The target is Lipoprotein: MKKLLVIAALLSLTACSKVSIENYEKISVGMEKAELEKVLGSADSCEEKTLHTNCVWGNESKNITVTLVSDRVTLFSKKGL

The starting nanobody, numbered sequentially along its chain: QVQLVESGGGLVQPGGSLRLSCAASGFTISKHGMSWVRQAPGEGFEWVSSIPASGSVTDGDSAKGRFTTSRDDAKNTLYLQMSNLQPEDTGVYYCATLHRDSRGKTKVSWGQGTQVTVSS

A model of the two together, with the target as the first chain:
Amino acid sequence: MKKLLVIAALLSLTACSKVSIENYEKISVGMEKAELEKVLGSADSCEEKTLHTNCVWGNESKNITVTLVSDRVTLFSKKGL
Amino acid sequence: QVQLVESGGGLVQPGGSLRLSCAASGFTISKHGMSWVRQAPGEGFEWVSSIPASGSVTDGDSAKGRFTTSRDDAKNTLYLQMSNLQPEDTGVYYCATLHRDSRGKTKVSWGQGTQVTVSS
Repeated sequence: MKKLLVIAALLSLTACSKVSIENYEKISVGMEKAELEKVLGSADSCEEKTLHTNCVWGNESKNITVTLVSDRVTLFSKKGL
Repeated sequence: QVQLVESGGGLVQPGGSLRLSCAASGFTISKHGMSWVRQAPGEGFEWVSSIPASGSVTDGDSAKGRFTTSRDDAKNTLYLQMSNLQPEDTGVYYCATLHRDSRGKTKVSWGQGTQVTVSS
């Protein structure tokens, strides 16, 4: 019955994403985590492992993934941009 | 199944050279960023260098001027040419890549490492 209200709320959340090709092109290997977060904002999730930390910005269809070793960018990739 | 196998480590004297190899299987290295990382005995991990899927090699501070990272797409192999080695370069050297698993989740894979020992 009130399906339209839920759709409007979901659309407003996606408009604030910094996950874009323009921002992806600003990422450099060797960049410190603090500098990376100035470009992309806080990560949506991070998974800490013994050798590295893997952080993701975005959702399953449109995202940027960055691998950090000792708080430095070592690898990164994009999906859906 | 993604697999990375490092080789080429060994014992060398200060000032010596070694060429490390990272043989990749289960994916095509030319389509993925690749990285070298090392760990000295009793220390944390240190980034050595990376080569992105597109773009130039970027070296960490310890590698600048002494180490060269390259890849051979035909052999699906990443290389680290090390020169002017010093005792502080002693450690286990690992290669790594980002890849997507069967669920589409991006994961990091590491090799088992190869030991480099620089000692007179």

All structures were modelled, and any gain, loss or retention of binding was computed, not measured.

## Round 1: S35Q

The binder's S35, in CDR1, rested against target L75. Swapping it for glutamine left predicted affinity about the same, so the starting design remained the incumbent. Q35 kept that contact and hydrogen-bonded to target T74, while binder T106 gained a backbone hydrogen bond to target N54. The extra bonds brought no evident benefit.

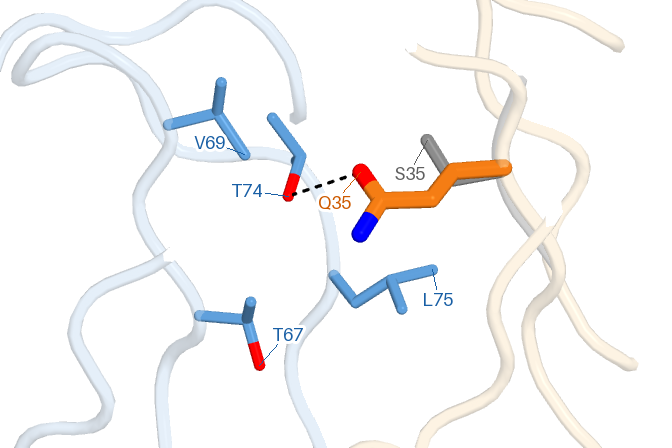
S35Q near target T74 and L75, with the old side chain gray, the new one orange and target residues blue. The close-ups each come from a single predicted structure, whose polar contacts are dashed; only those that persist from model to model count as bonds in the text.

## Round 2: L98M

In CDR3, L98 lay against target L75 and F76. With methionine, the design was about as likely to bind, by the model, and the incumbent stayed. M98 additionally reached target T65, V66, T67 and S77, and binder D61 formed a salt bridge with target R72. Leucine may already have supplied the hydrophobic contact that mattered.

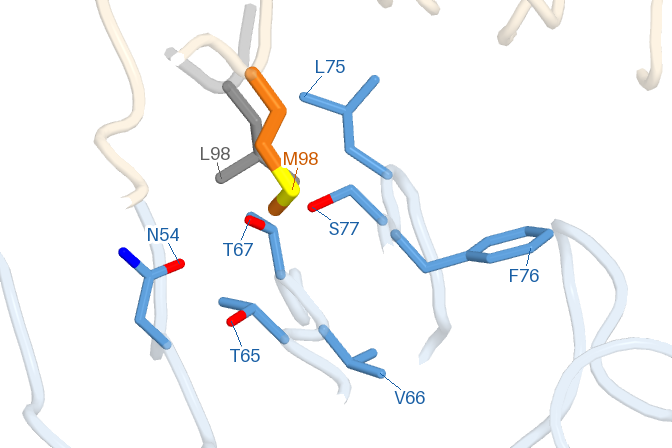
L98M with target T65, T67, L75 and F76.

## Round 3: L98P

The same leucine, touching target L75 and F76, was replaced by proline. Predicted affinity decreased, and the swap was dropped. The variant could not be placed reliably on the target, so its contacts were unknown. Proline has little reach and restricts the backbone, which may have disturbed CDR3.

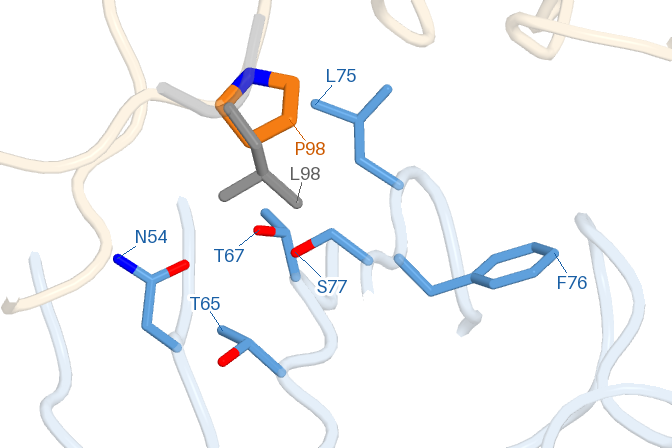
L98P with target L75, F76 and S77.

## Round 4: T58V

T58, in CDR2, touched V29 in a target loop. The valine variant was more likely to bind, by the model, and became the incumbent. V58 touched the same residue. Exchanging a hydroxyl for a methyl preserves the shape, and probably gave the nonpolar V29 a more suitable neighbor.

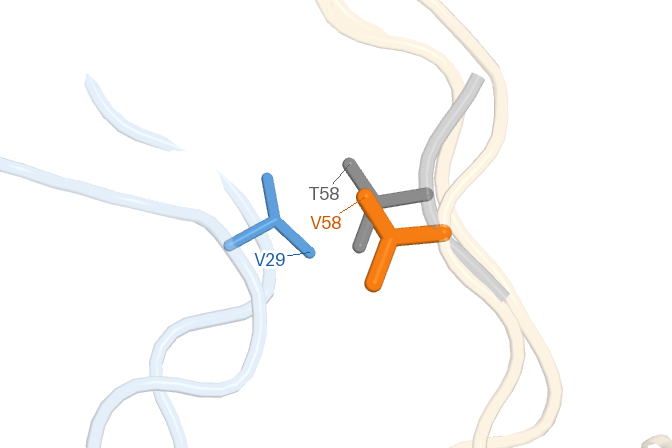
T58V beside target V29.

## Round 5: G33L

G33, in CDR1, only grazed target L75. Leucine increased predicted affinity by a large margin and was carried forward with T58V. L33 contacted target V29, L75 and F76, probably filling a hydrophobic space that glycine had left empty.

The surrounding contacts shifted too. The hydrogen bond to the target's T74 backbone passed from binder S50 to S35, binder Q39 met target L51, and V58 lost touch with target V29.

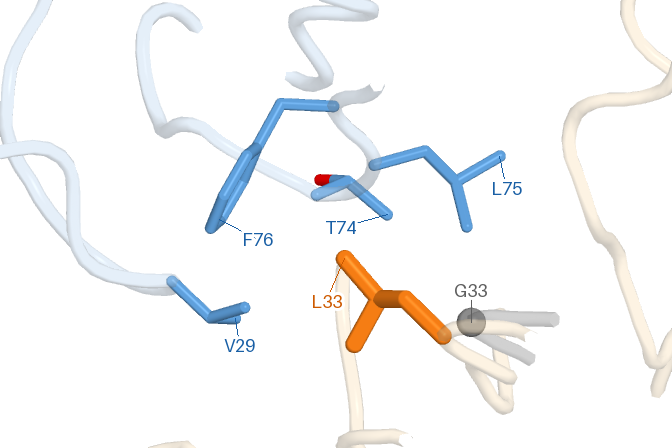
G33L among target V29, L75 and F76.

## Round 6: S50L

S50, in CDR2, sat against target V29 and was swapped for leucine. The model found this variant far less likely to bind, and the incumbent stood. No dependable bound arrangement emerged. A hydrophobic residue might suit V29 chemically, but there may have been too little room for one this large.

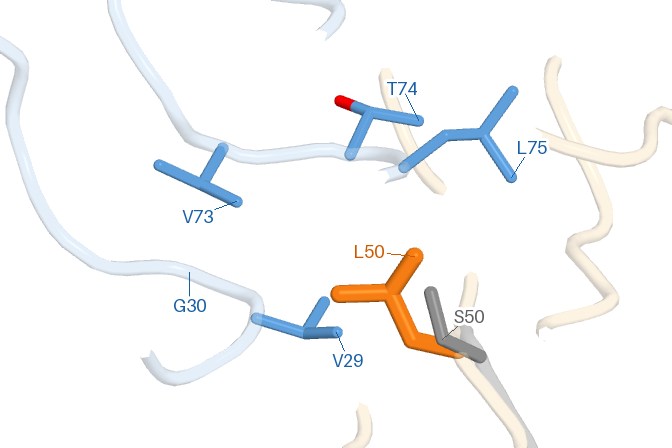
S50L laid onto the earlier design's pose, near target V29, G30 and T74.

## Round 7: S50D

Aspartate was next tried in place of S50, the neighbor of target V29. Predicted affinity fell steeply, so serine stayed. The placement was again uncertain. Burying a charge beside valine is likely to be costly, and both replacements suggested a tight site suited to a small, neutral residue.

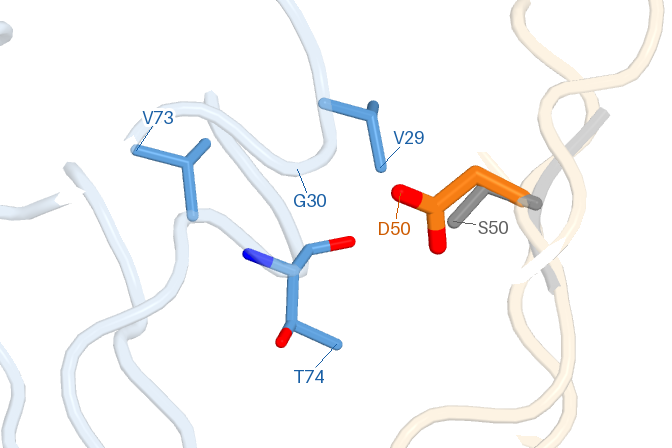
S50D laid onto the earlier design's pose, near target V29, G30 and T74.

## Round 8: T106S

T106, in CDR3, leaned on target T65. Serine made the design less likely to bind, by the model, and was not kept. S106 still touched T65 and added a hydrogen bond to it. Binder R100 also bonded to target N63, while Q39 lost target L51. Threonine's methyl may have offered packing or backbone stiffness that the new bonds could not replace.

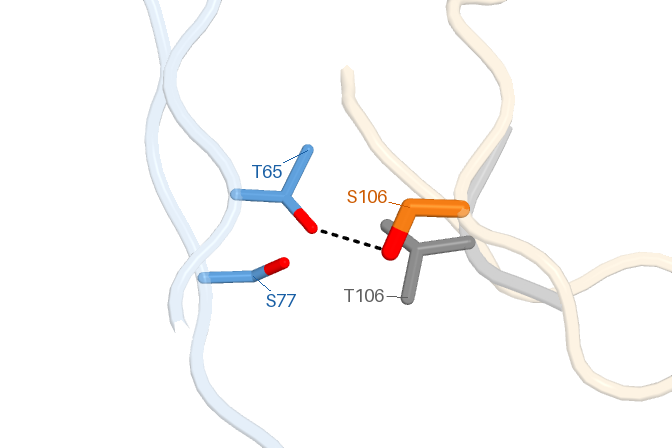
T106S with target T65 and S77.

## Round 9: T97L

T97, at the base of CDR3, made only marginal contact with target L75. A large decrease in predicted affinity followed its swap to leucine, leaving the incumbent in place. L97 came no more into contact with L75, and binder Q39 lost target L51. These small differences did not explain the drop, though leucine may have disrupted the nanobody's own packing.

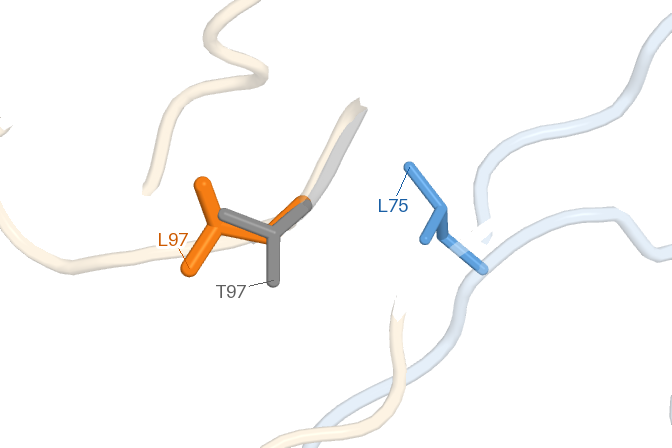
T97L near target L75.

## Round 10: L33I

The incumbent's L33, which spanned target V29, L75 and F76, was changed to isoleucine. By the model, binding became far less likely, and leucine was retained. I33 kept L75 and F76 but missed V29. Binder S50 regained its bond to the target's T74 backbone and V58 its contact with V29, without making up the loss. Isoleucine branches closer to the backbone, so shape probably mattered as well as hydrophobicity.

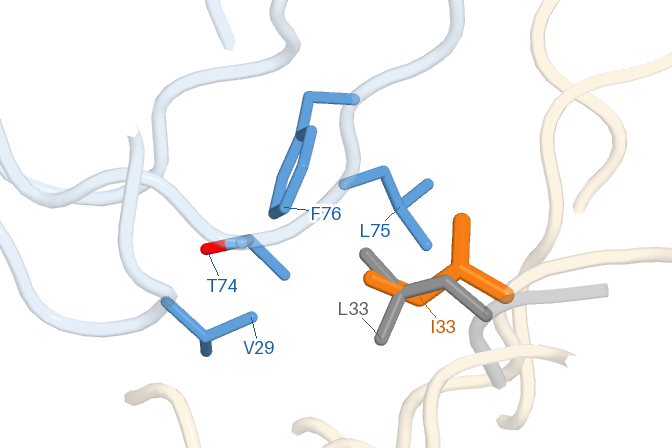
L33I among target V29, L75 and F76.

## Round 11: S35T

By now, S35 both touched target L75 and hydrogen-bonded to the backbone of T74. Threonine decreased predicted affinity and was set aside. T35 kept the L75 contact but lost the bond, while binder S50 bonded to T74 and V58 returned to target V29. Since glutamine had been tolerated before L33 arrived, size alone seemed an unlikely cause. Threonine's branch may have spoiled the bonding geometry.

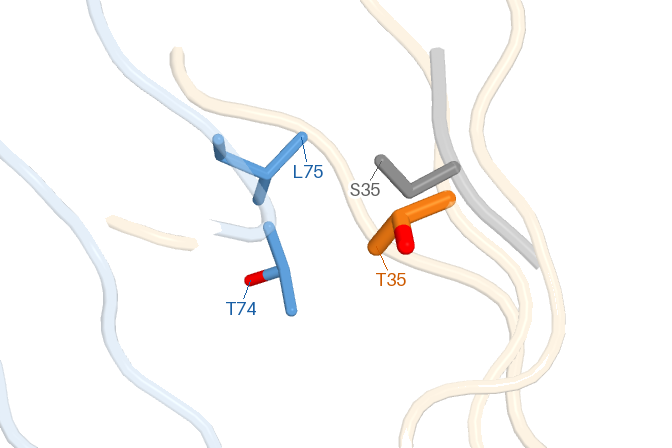
S35T with target T74 and L75.

## Round 12: R100W

In CDR3, R100 hydrogen-bonded to the backbone of target K78 and lay along K79, close to its like charge. With tryptophan there, predicted affinity decreased sharply, and the incumbent held. W100 still touched K79 but made no bond to K78, and binder Q39 lost target L51. The backbone bond was probably worth more than any relief from charge repulsion.

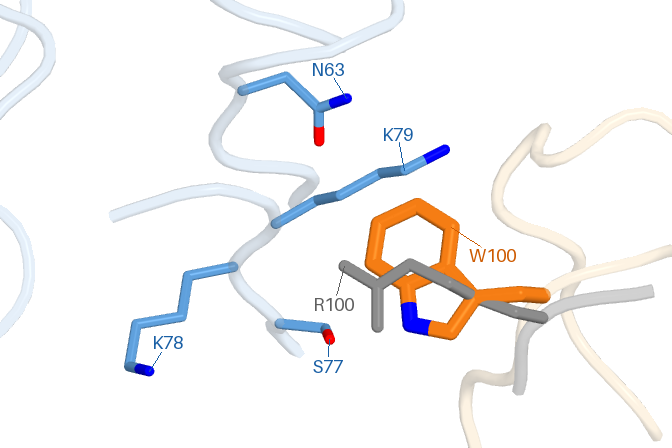
R100W with target K78 and K79.

## Round 13: R100L

Leucine then replaced R100, the partner of the target's K78 backbone and K79. This design was less likely to bind, by the model, so arginine remained. L100 likewise kept only the K79 contact. Both swaps pointed to the value of the hydrogen bond, and tryptophan's rigid bulk may have accounted for its larger penalty.

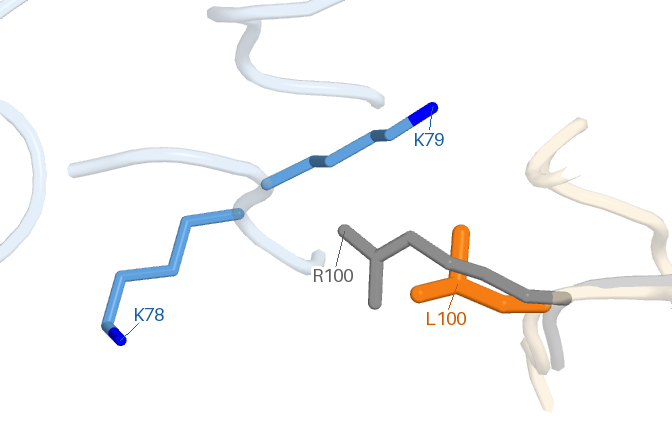
R100L with target K78 and K79.

## Round 14: L33T

L33, in contact with target V29, L75 and F76, was swapped for threonine. Predicted affinity dropped heavily, and the incumbent was unchanged. T33 reached only L75. Binder S50 and V58 recovered their earlier contacts, but Q39 lost target L51 and F45 lost its backbone hydrogen bond to target S70. Threonine was probably too short and polar for this patch.

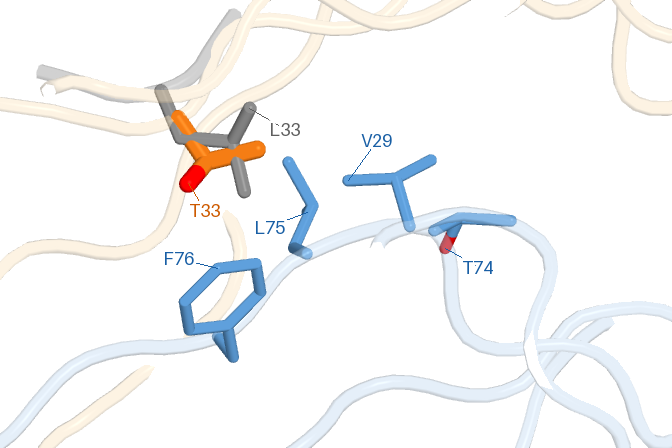
L33T with target V29, L75 and F76.

## Round 15: V108D

V108, in CDR3, rested on target T67. Aspartate increased predicted affinity, and this design became the incumbent. D108 gave up the T67 contact for hydrogen bonds to target H52 and N54, and binder R100 no longer had its charge close to that of target K79. The histidine and asparagine probably offered a carboxylate the donors that valine could not use.

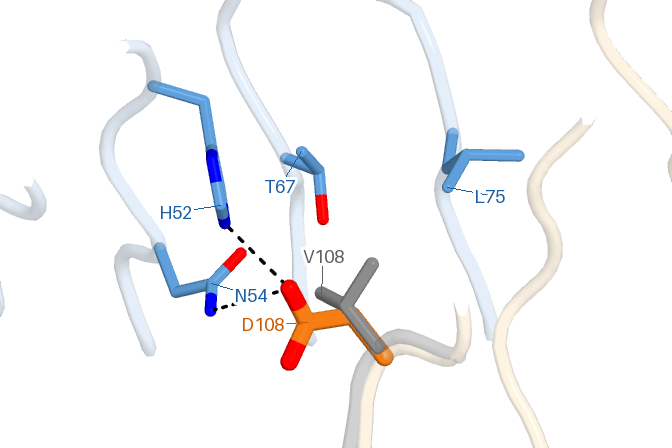
V108D with target H52, N54 and T67.

## Round 16: L98K

L98, which now touched target T65, L75, F76 and S77, was changed to lysine. The model rated the variant less likely to bind, and it was not adopted. K98 kept those contacts, added target V66 and T67, and hydrogen-bonded to T67. Binder D108 also turned to T67, losing its bonds to H52 and N54. The new positive charge may have drawn D108 away, and it probably suited the hydrophobic L75 and F76 poorly.

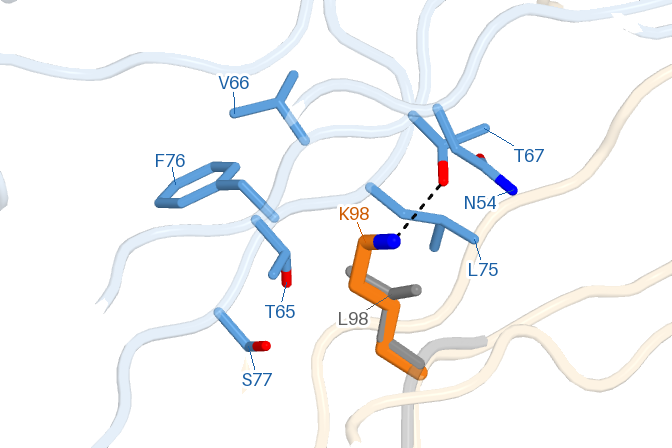
L98K with target T65, T67, L75 and F76.

## The final design

The best design carried G33L/T58V/V108D. It was far more likely to bind than the start, by the model, and its interface was predicted with confidence.

Final sequence: QVQLVESGGGLVQPGGSLRLSCAASGFTISKHLMSWVRQAPGEGFEWVSSIPASGSVVDGDSAKGRFTTSRDDAKNTLYLQMSNLQPEDTGVYYCATLHRDSRGKTKDSWGQGTQVTVSS

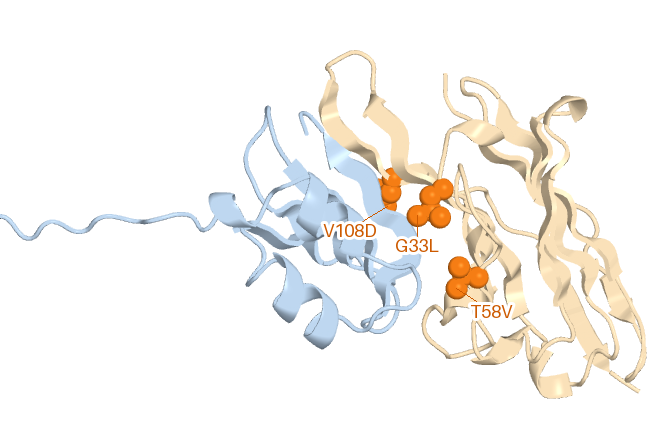
The final complex, with the target pale blue, the binder pale orange and side chains that differ from the start as orange spheres.

## What the target wants

The predictions favored hydrophobic cover over target V29, L75 and F76. Binder position 33 needed leucine, which reached all three, and position 98 accepted leucine or methionine. Valine was preferred to threonine at 58, although it had no direct contact in the final model. The binder's framework, never varied, completed the interface: W47 lay on target V29, G30 and T74, F45 on L51 and V69, and W110 on H52.

Around this patch, the predictions favored specific polar partners: binder S35 for the target's T74 backbone, R100 for the K78 backbone, and D108 for H52 and N54. They also favored keeping a small serine at 50 and threonine at 97 and 106.

They disfavored residues branched next to the backbone at 33 and 35, bulk or charge at 50, leucine at 97, proline or lysine at 98, and hydrophobic replacements at 100. Extra contacts alone were a poor guide, as several swaps added them without raising predicted affinity.